The starting design is a 113-residue nanobody (VHH) set against an Ecp2 effector protein-like domain-containing protein from Parathielavia appendiculata. Every complex described here is a computer model, and every binding outcome is a prediction drawn from it.

Target sequence, possibly one domain of the protein: MRRLDLYQPELGASPKVDDCWRLHDNIAGDGTWTVSGWVQRTLATYGTCAVGVQSGTLELFKVGNGDIRALMRDSIQKFGGAGVVGAAGRMECQVVGVGTTTVYWGIYHT

Starting nanobody: QVQLQESGGGLVQPGGSLRLSCAASGTDEILLEMGWYRQAPGKERELVASILIFGRADYAESVEGRFTISRDNVKNTLYLQMNSLKPEDTAMYYCRDGEYGSWGQGTQVTVSS

In silico complex, binder last:
């Protein structure tokens, strides 16, 4: 279950909604990223918009394209009313191997 | 249950620099948003700078270009680098957890000849 914990920074700190919709649409299909969790990783960008993830563990984890599209859509719908959107939250992702870990995600300016 | 502890304040001459730190404890989570506020005697507490877990920093106009907010997500620690300090920057500086609204107890910054 994704947890959407919202922040909508004002002005030039947040990416444009239009760029984030285009990025959302560019993430096609049912693919996954396999991600090293120790550092922040930007998964995709378009224009002013980036989406990225990080965990608090060294274990590799998987992030699905569908989950990223969903958190982007939900964030834009909830907080994009002024034409910009910044958001962050938590979700549970599968670890390569056994179990899950909490993954932090963000939508932020490139 | 988040506990915030500021440090790094002190007395400094105009034009000097200080680096404030804020350690978050009482949680294993990386905090999604954190910020620095300040309050001078007789004035309302005002936002100085804020930062999302992955986002760009936002700054008050009065400090932009002189102050830099940053964070270390692994240590769950927030920083404020203050350069080119002015007497007008004299205030108690507070760390705030923007997600749950917790405040630290503050650290005093005094800029005086």
């Amino acid at each position: 279950m994704r947890r959407l914990d919202l922040y909508q920074p004002e002005l030039g700190a947040s990416p444009k909604v239009d760029d984030c919709w285009r990025l959302h649409d560019n993430i096609a299909g049912d693919g996954t990223w396999t991600v090293s969790g120790w550092v922040q990783r930007t998964l995709a960008t378009y224009g002013t918009c980036a989406v990225g993830v990080q965990s608090g563990t060294l274990e590799l984890f998987k992030v699905g394209n569908g989950d990223i599209r969903a958190l982007m859509r939900d964030s834009i719908q909830k907080f994009g009313g002024a034409g910009v959107v910044g958001a962050a939250g938590r979700m549970e992702c599968q670890v390569v191997g056994v179990g899950t870990t909490t993954v932090y995600w963000g939508i932020y300016h490139t | 249950q988040v506990q915030l502890q500021e440090s790094g304040g002190g007395l400094v001459q105009p034009g000097g620099s200080l680096r404030l730190s804020c350690a978050a404890s009482g949680t294993d989570e990386i905090l999604l948003e954190m910020g620095w506020y300040r309050q001078a005697p007789g004035k309302e507490r005002e936002l100085v700078a804020s930062i999302l877990i992955f986002g760009r920093a936002d700054y008050a106009e009065s400090v932009e270009g002189r102050f830099t907010i940053s964070r270390d997500n692994v240590k769950n620690t927030l920083y404020l680098q203050m350069n080119s300090l002015k007497p007008e920057d004299t205030a108690m500086y507070y760390c705030r957890d923007g997600e749950y609204g917790s405040w630290g107890q503050g650290t005093q910054v005094t800029v005086s000849s």

Residues are numbered sequentially along each chain, not by an antibody scheme. All mutations are in the nanobody, and the target's residues are identified as such.

In CDR1, Glu29 forms salt bridges with target Arg3 and Arg90, the Ile30 backbone hydrogen-bonds to target Arg90 and Tyr104, and Leu32 lies against target Tyr7, Ala88, Gly89 and Arg90. In CDR2, Ile53 touches target Tyr104, while Phe54 rests among target Gln40, Val53, Gln54, Tyr104, Trp105, Gly106 and Tyr108. Arg56 hydrogen-bonds to target His109 and the backbone of Thr110. From CDR3, Glu99 makes a second salt bridge to target Arg90. This design is the running best as the trials begin.

Q: What happens with Glu33→Trp, Phe54→Trp and Glu99→Phe?

A: The modelled interface deteriorates sharply, and the variant has no reliable pose. Phe99 cannot keep the salt bridge to target Arg90, and tryptophan may be too bulky for the site Phe54 fills. Glu33, which lay against target Tyr7, also becomes much larger. The three effects cannot be separated.

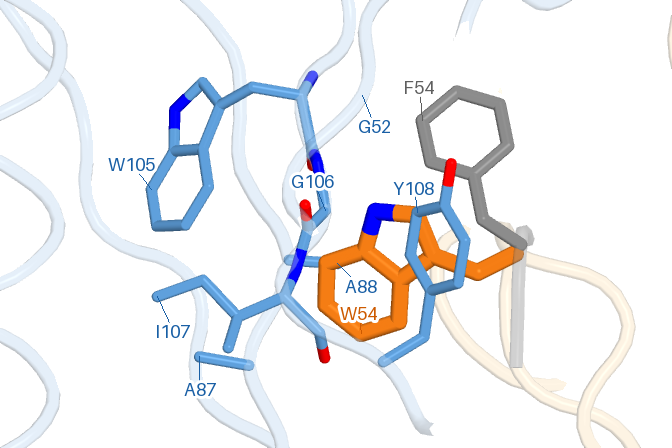
Phe54→Trp, laid onto the earlier pose near target Trp105, Gly106 and Tyr108, with the old side chain gray, the new one orange and target residues blue. In every panel, a dashed line is a polar contact in that particular model; the text counts only contacts that most of the models share.

Q: How does the design respond to Leu32→Phe, Ile53→Val and Phe54→Tyr?

A: Its modelled interface deteriorates greatly, with no dependable placement on the target. Leu32 sat close against target Ala88, Gly89 and Arg90, where a rigid ring may not fit. That is only an inference, since the side chains at 53 and 54, both beside target Tyr104, change too.

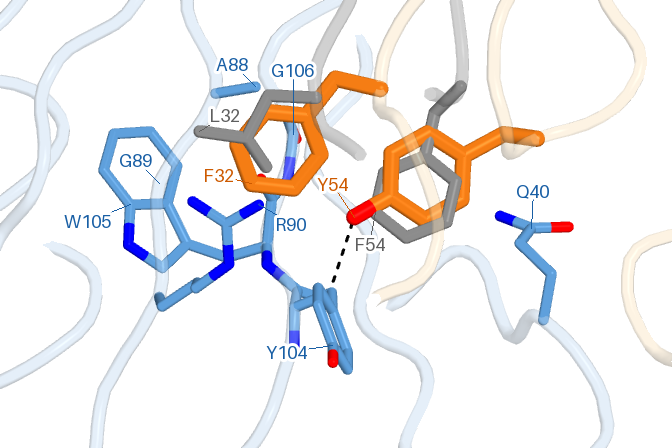
Phe54→Tyr and Leu32→Phe, with target Gln40, Ala88, Gly89, Arg90 and Tyr104.

Q: What follows from Ile53→Leu and Phe54→Glu?

A: The modelled interface deteriorates severely, and no trustworthy pose emerges. Leucine keeps position 53 hydrophobic, but glutamate replaces a broad ring with a charge that is costly to shield from water. A poor match to target Tyr104, Trp105 and Tyr108 is the likelier explanation.

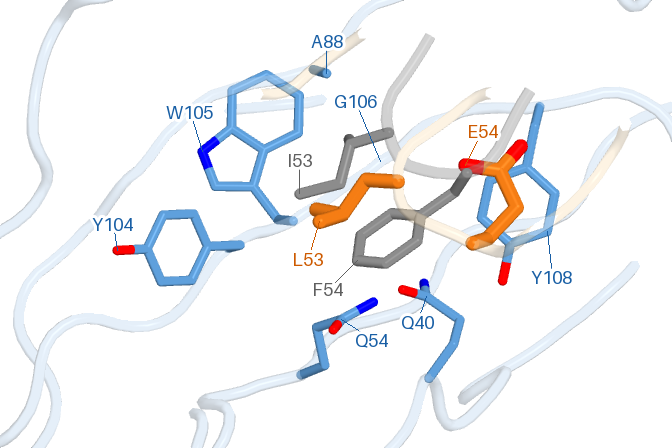
Phe54→Glu and Ile53→Leu, near target Gln54, Tyr104, Trp105 and Tyr108.

Q: What do Ile53→Ser and Arg56→Lys do?

A: They leave the modelled interface about level, and the running best stays. Ser53 still touches target Tyr104. Lys56 rests on target Tyr108, giving up the arginine's hydrogen bonds to target His109 and Thr110. Meanwhile the nanobody's Glu33 gains a hydrogen bond to the backbone of target Glu10, though this brings two negative charges close. Gains and losses may cancel.

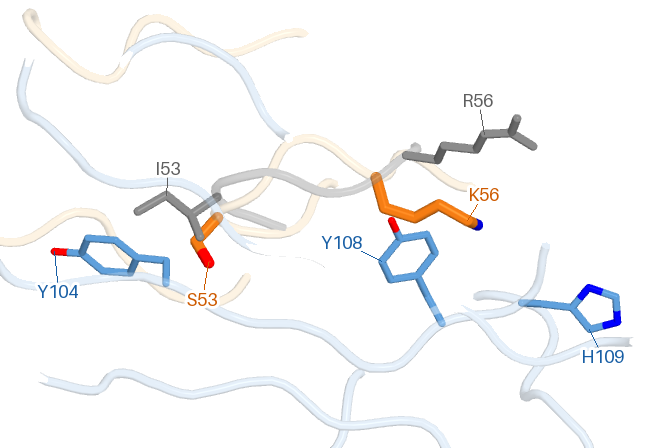
Arg56→Lys and Ile53→Ser, with the old nanobody laid onto the new pose beside target Tyr104, Tyr108 and His109.

Q: How do Leu52→Tyr and Phe54→Thr fare?

A: The modelled interface deteriorates. Tyr52 keeps the contact with target Pro9 and adds Tyr108, and the nanobody's Arg96 gains a salt bridge to target Glu10. Thr54, however, reaches only target Gln40 and Tyr108. The new contacts apparently cannot make up for the surface the phenyl ring covered.

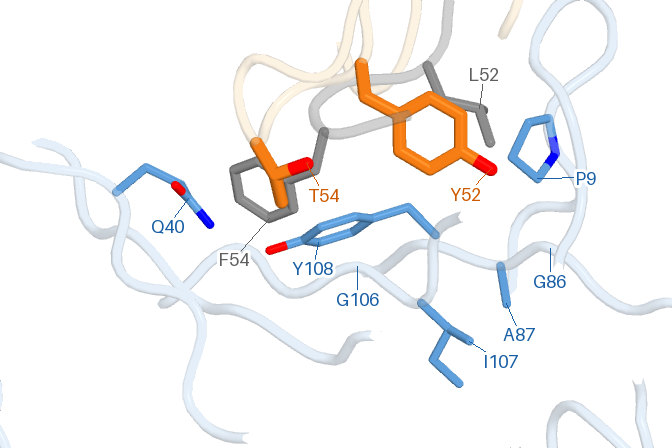
Phe54→Thr and Leu52→Tyr, near target Pro9, Gln40 and Tyr108.

Q: What comes of Phe54→Tyr with Asp58→Asn?

A: The modelled interface improves, and this becomes the running best. Tyr54 retains much of the ring's packing and adds hydrogen bonds to the backbone of target Tyr104, Trp105 and Gly106. The nanobody's Ile53 also settles against target Gln54. Asp58 only grazed target Glu10 and Ala13, and Asn58 makes no lasting contact. The tyrosine is the more visible explanation, though removing a negative charge near target Glu10 could contribute.

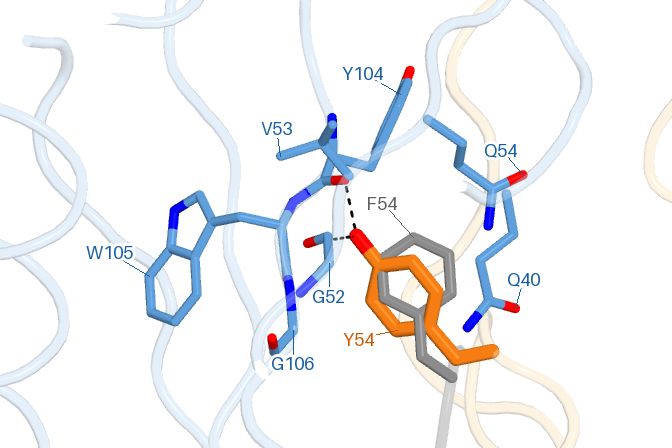
Phe54→Tyr, with target Gln40, Gln54, Tyr104, Trp105 and Gly106.

Q: Where do Leu31→Ile and Tyr54→Lys lead?

A: The modelled interface deteriorates, and the nanobody shifts. Position 31 just brushes target Arg90 either way. Lys54 touches only target Gln40 and Gln54, losing the tyrosine's backbone hydrogen bonds and its contacts with target Trp105, Gly106 and Tyr108. A slender, charged chain seems a poor substitute for a flat ring here.

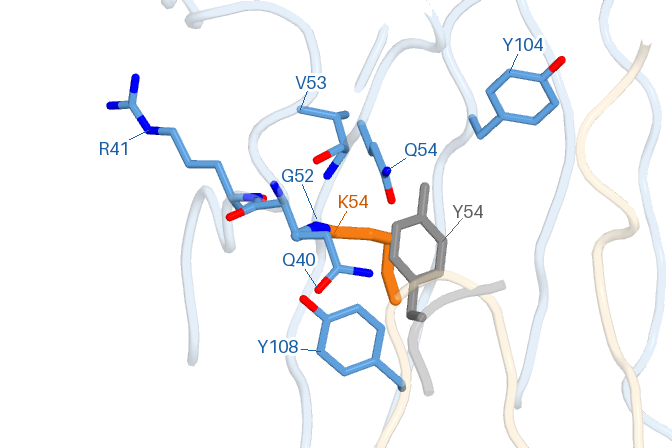
Tyr54→Lys, near target Gln40, Gln54, Tyr104 and Tyr108.

Q: What is the effect of Ile30→Phe, Ile53→Gln and Tyr54→Phe?

A: The modelled interface deteriorates heavily. Phe30 keeps the backbone hydrogen bonds and additionally touches target Gln54 and Gly56. Gln53 hydrogen-bonds to target Gln54 but loses the isoleucine's packing against it. Phe54 packs broadly without the tyrosine's hydrogen bonds. Elsewhere, the nanobody's Asn73 loses its bond to target Gln54, and Arg56 its bond to the target His109 backbone. These changes do not fully explain so large a decline.

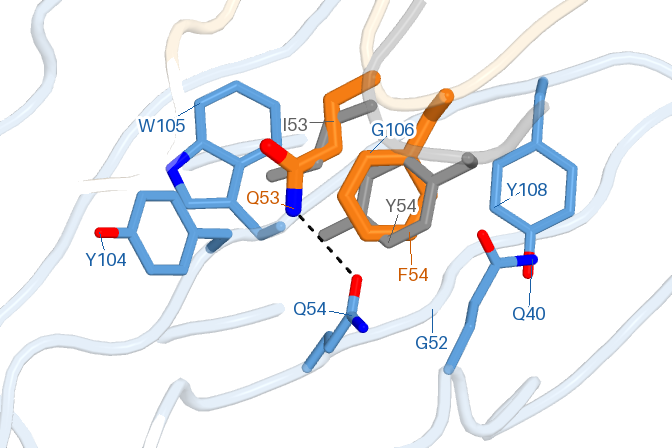
Tyr54→Phe and Ile53→Gln, with target Gln40, Gln54, Tyr104 and Tyr108.

Q: How does the pair Asp28→Met and Ile53→Met perform?

A: With these two, the modelled interface deteriorates. Position 28 hardly meets target Tyr104 before or after. Met53 still lies against target Gln54 and Tyr104, but both its backbone and the nanobody's Asn73 lose hydrogen bonds to target Gln54. The longer, more flexible methionine may seat this loop differently.

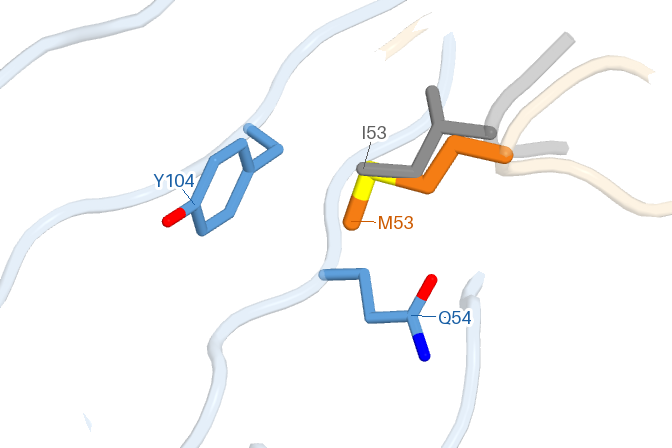
Ile53→Met, beside target Gln54 and Tyr104.

Q: What results from Ile30→Val, Leu32→Arg and Asn58→Asp?

A: The modelled interface deteriorates drastically, leaving no credible pose. Valine trims the side chain that touched target Tyr104, and Asp58 restores the starting residue. Arg32 is the main suspect, because it puts a long, positive side chain where leucine lay against target Ala88, Gly89 and the positive Arg90.

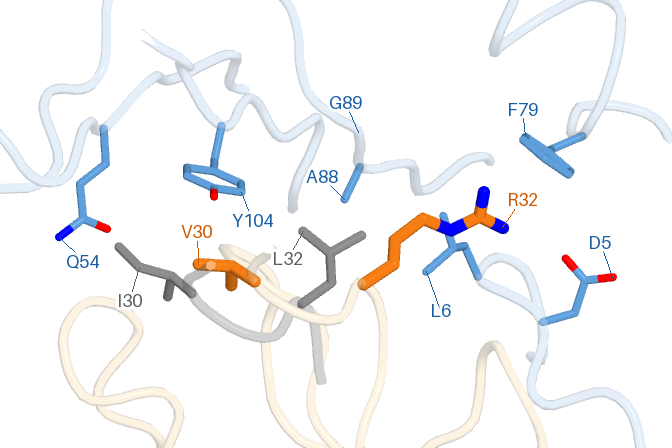
Leu32→Arg and Ile30→Val, near target Ala88, Gly89 and Tyr104.

Q: What do Leu31→Phe and Glu33→Asp bring?

A: The modelled interface deteriorates. Phe31 only skims target Arg90, as leucine did. Asp33 touches and hydrogen-bonds to target Tyr7, whereas Glu33 had no stable partner in the running best. The nanobody's Arg56 loses its bond to the target His109 backbone, but the contacts give no clear cause for the decline.

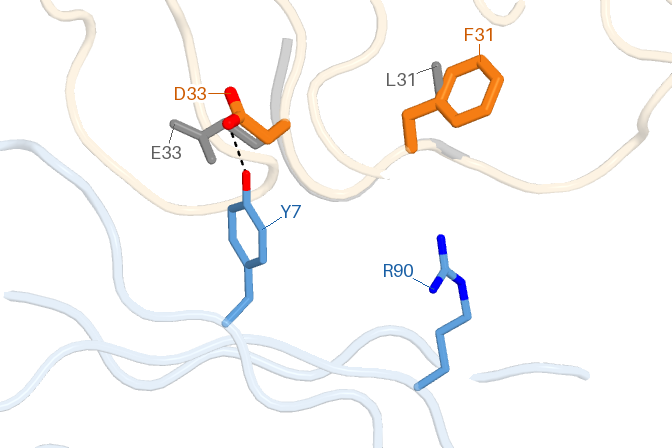
Glu33→Asp and Leu31→Phe, with target Tyr7 and Arg90.

Q: How does the complex take Ile30→Ala, Leu32→Pro and Tyr54→Trp?

A: The modelled interface deteriorates steeply, and the nanobody cannot be placed reliably. Alanine removes most of the side chain facing target Tyr104. Proline constrains the CDR1 backbone beside target Ala88 to Arg90, and tryptophan trades the tyrosine's hydroxyl for extra bulk. Any of these could be responsible.

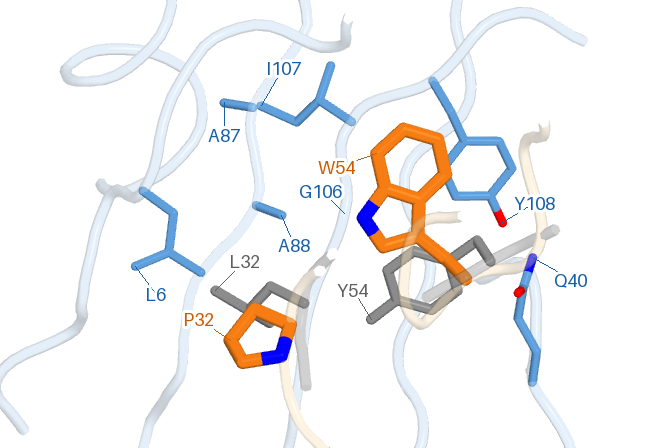
Tyr54→Trp and Leu32→Pro, near target Gln40, Ala88, Gly106 and Tyr108.

Q: What happens with Glu29→Trp and Glu99→Phe?

A: The modelled interface deteriorates by a wide margin, with no convincing pose. Both glutamates formed salt bridges with target Arg90, and Glu29 also paired with target Arg2. Aromatic rings can stack on arginine but cannot balance its charge, so the loss of these pairings is a plausible cause.

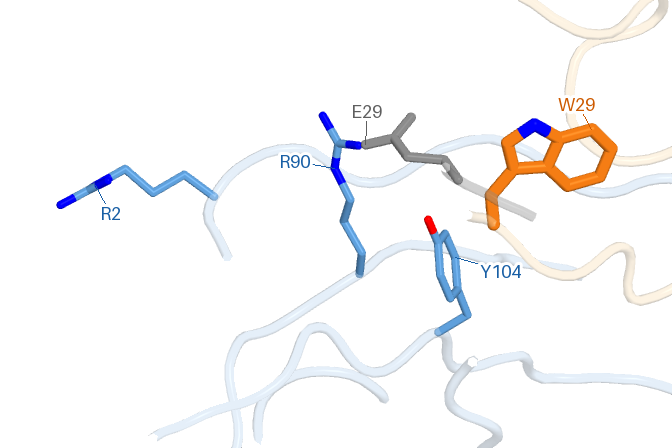
Glu29→Trp, with target Arg2, Arg90 and Tyr104.

Q: What changes with Glu33→Met and Arg56→Met?

A: The modelled interface deteriorates as the pose moves. Met33 finds target Leu6 and Gln8. Met56 lies against target Gly86 and Tyr108, abandoning the arginine's contacts with target Ala13 and His109. The nanobody's Glu29 also loses packing on target Arg90, while Ile53 and Asn73 lose contacts with target Gln54. The new nonpolar contacts seem to come at the expense of established ones.

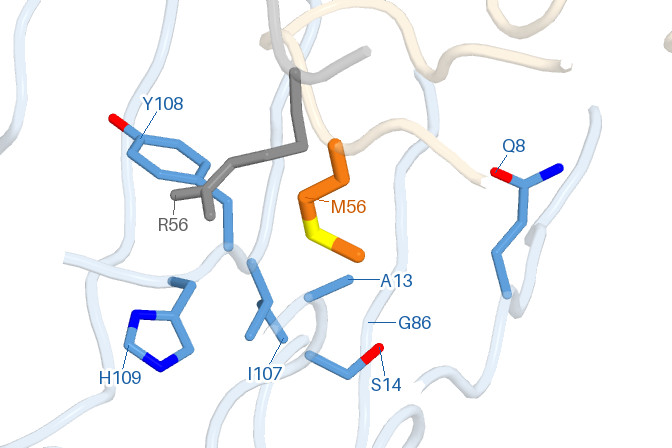
Arg56→Met, near target Ala13, Gly86, Tyr108 and His109.

Q: How do Leu52→Arg and Tyr54→Phe work out?

A: The modelled interface improves, giving a new running best. Leu52 had no persistent contact, whereas Arg52 reaches target Tyr7 and hydrogen-bonds to the backbone of target Ala13. Phe54 gives up the tyrosine's hydrogen bonds but adds packing on target Gly52, Val53 and Tyr104. The nanobody's Ile53 gains a backbone bond to target Gln40, and Arg56 regains its original bonds to target His109 and Thr110. Either mutation may contribute, and the hydroxyl at 54 appears dispensable in this setting.

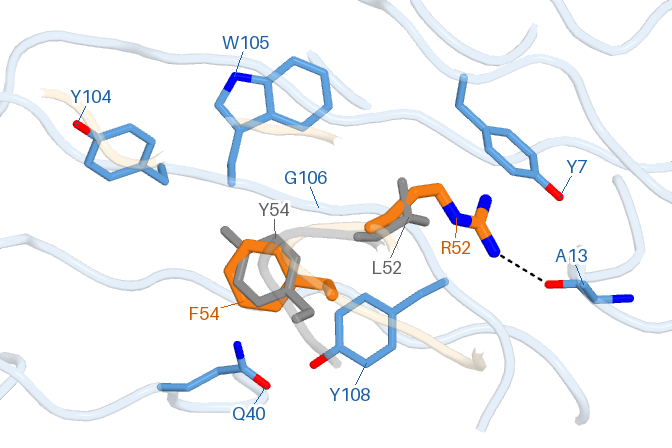
Tyr54→Phe and Leu52→Arg, with target Tyr7, Ala13, Gln40, Tyr104 and Tyr108.

Q: What is the outcome of Glu29→Phe and Asn58→Asp?

A: The modelled interface deteriorates badly, and the nanobody changes position. Phe29 makes no lasting contact where glutamate paired with target Arg90. The neighbouring Asp28 takes over that salt bridge, but Ile30 loses its backbone bonds to target Arg90 and Tyr104, suggesting that CDR1 has slipped. Asp58 exchanges the asparagine's hydrogen bond to target Glu10 for packing on target Leu11 and Gly12.

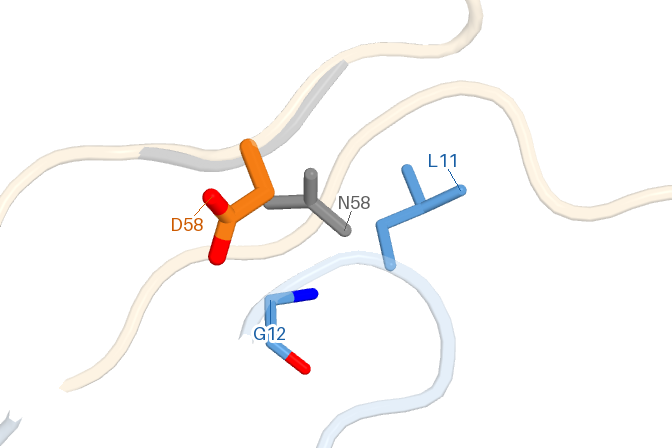
Asn58→Asp, with the old nanobody laid onto the new pose beside target Leu11 and Gly12.

Q: What about Glu29→Phe, Asn58→Asp and Gly98→Phe together?

A: Again the modelled interface deteriorates sharply. In CDR3, Phe98 touches target Gln8 and Leu11 and makes a backbone hydrogen bond to Gln8, where glycine had no regular contact. Asp58 only brushes target Leu11. The pose shifts, Asp28 again stands in at target Arg90, and Ile30 loses the same two backbone bonds. The added ring evidently does not repair CDR1.

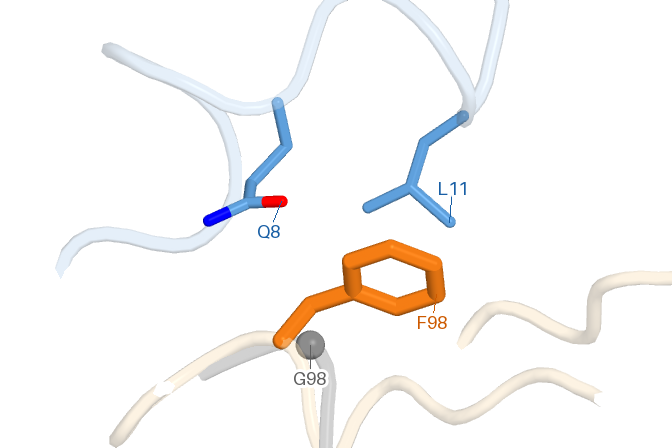
Gly98→Phe, with the old nanobody laid onto the new pose beside target Gln8 and Leu11.

Q: What do Phe54→Thr and Glu99→Asn produce?

A: The modelled interface deteriorates greatly, and no reliable pose remains. Threonine is too small to cover the phenylalanine's site around target Tyr104 to Tyr108, and neutral asparagine cannot form the salt bridge to target Arg90. Weakening two separate anchors probably accounts for the result.

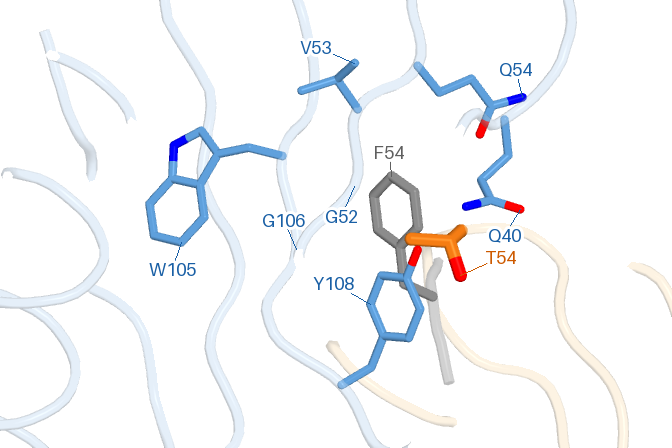
Phe54→Thr, near target Gln40, Val53, Trp105 and Tyr108.

Q: How does the design fare with Ala57→Pro, Asn58→Asp and Gly98→Phe?

A: The modelled interface improves, and the variant becomes the running best. Asp58 trades the hydrogen bond to target Glu10 for contacts with target Leu11 and Gly12, and framework Leu47 also meets target Leu11. Neither Pro57 nor Phe98 holds a steady contact, so their roles are unexplained, although proline may stiffen CDR2. Asp58 and Phe98 also appeared alongside Phe29, which points to the replacement of Glu29 as the likely problem in that trial.

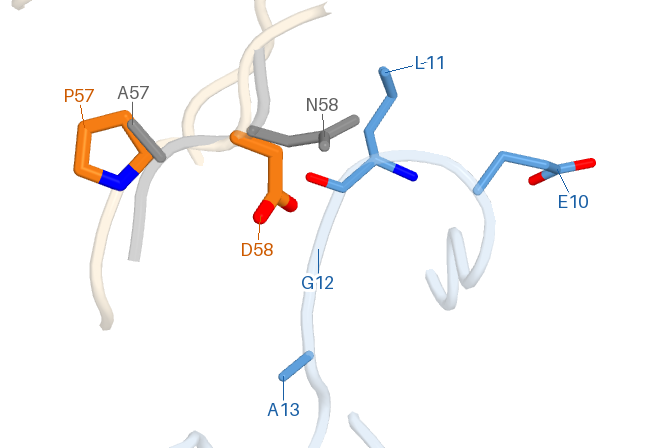
Asn58→Asp and Ala57→Pro, with target Glu10, Leu11, Gly12 and Ala13.

This last variant is the overall best. Its modelled interface is confidently placed and greatly improved over the start. It carries Leu52→Arg, Ala57→Pro and Gly98→Phe, with positions 54 and 58 back at their original residues.

Final nanobody: QVQLQESGGGLVQPGGSLRLSCAASGTDEILLEMGWYRQAPGKERELVASIRIFGRPDYAESVEGRFTISRDNVKNTLYLQMNSLKPEDTAMYYCRDFEYGSWGQGTQVTVSS

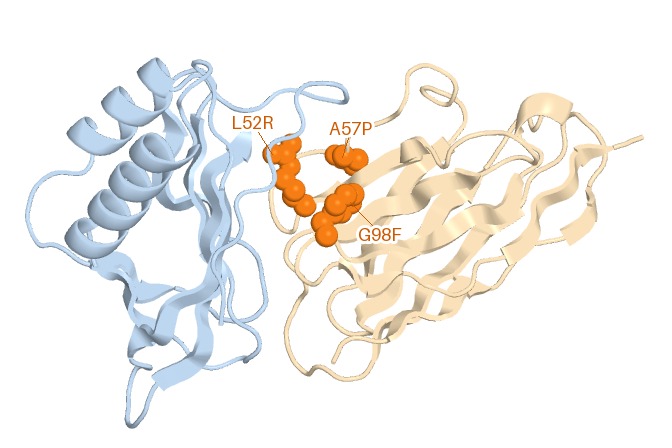
The whole final complex, with the target pale blue, the nanobody pale orange and side chains that differ from the start as orange spheres.

For this target, the predictions favor two main anchors. One is phenylalanine or tyrosine at nanobody position 54, spread over the target strands that carry Gln54 and Tyr104 to Tyr108. The other is the pair Glu29 and Glu99, both bridging to target Arg90. Around them, the best models keep Ile30 with its backbone bonded to target Arg90 and Tyr104, and Leu32 against target Ala88 to Arg90.

Supporting contacts come from Ile53 on target Tyr104, Arg56 at target His109, Val74 on target Trp38, and Leu47 and Asp58 at the target's Leu11 loop. Positions 53 and 56 show some tolerance, since serine and lysine together leave the prediction about unchanged. Arg52, Pro57 and Phe98 arrive in improving trials, but none is a principal contact in the final model.

The predictions disfavor variants with a small, charged or oversized residue at 54, with a ring, a charge or a proline at 32, or with an uncharged residue in place of Glu29 or Glu99. Every trial combines mutations, so these preferences are inferred from recurring patterns. New contacts elsewhere are not expected to make up for disturbing either anchor.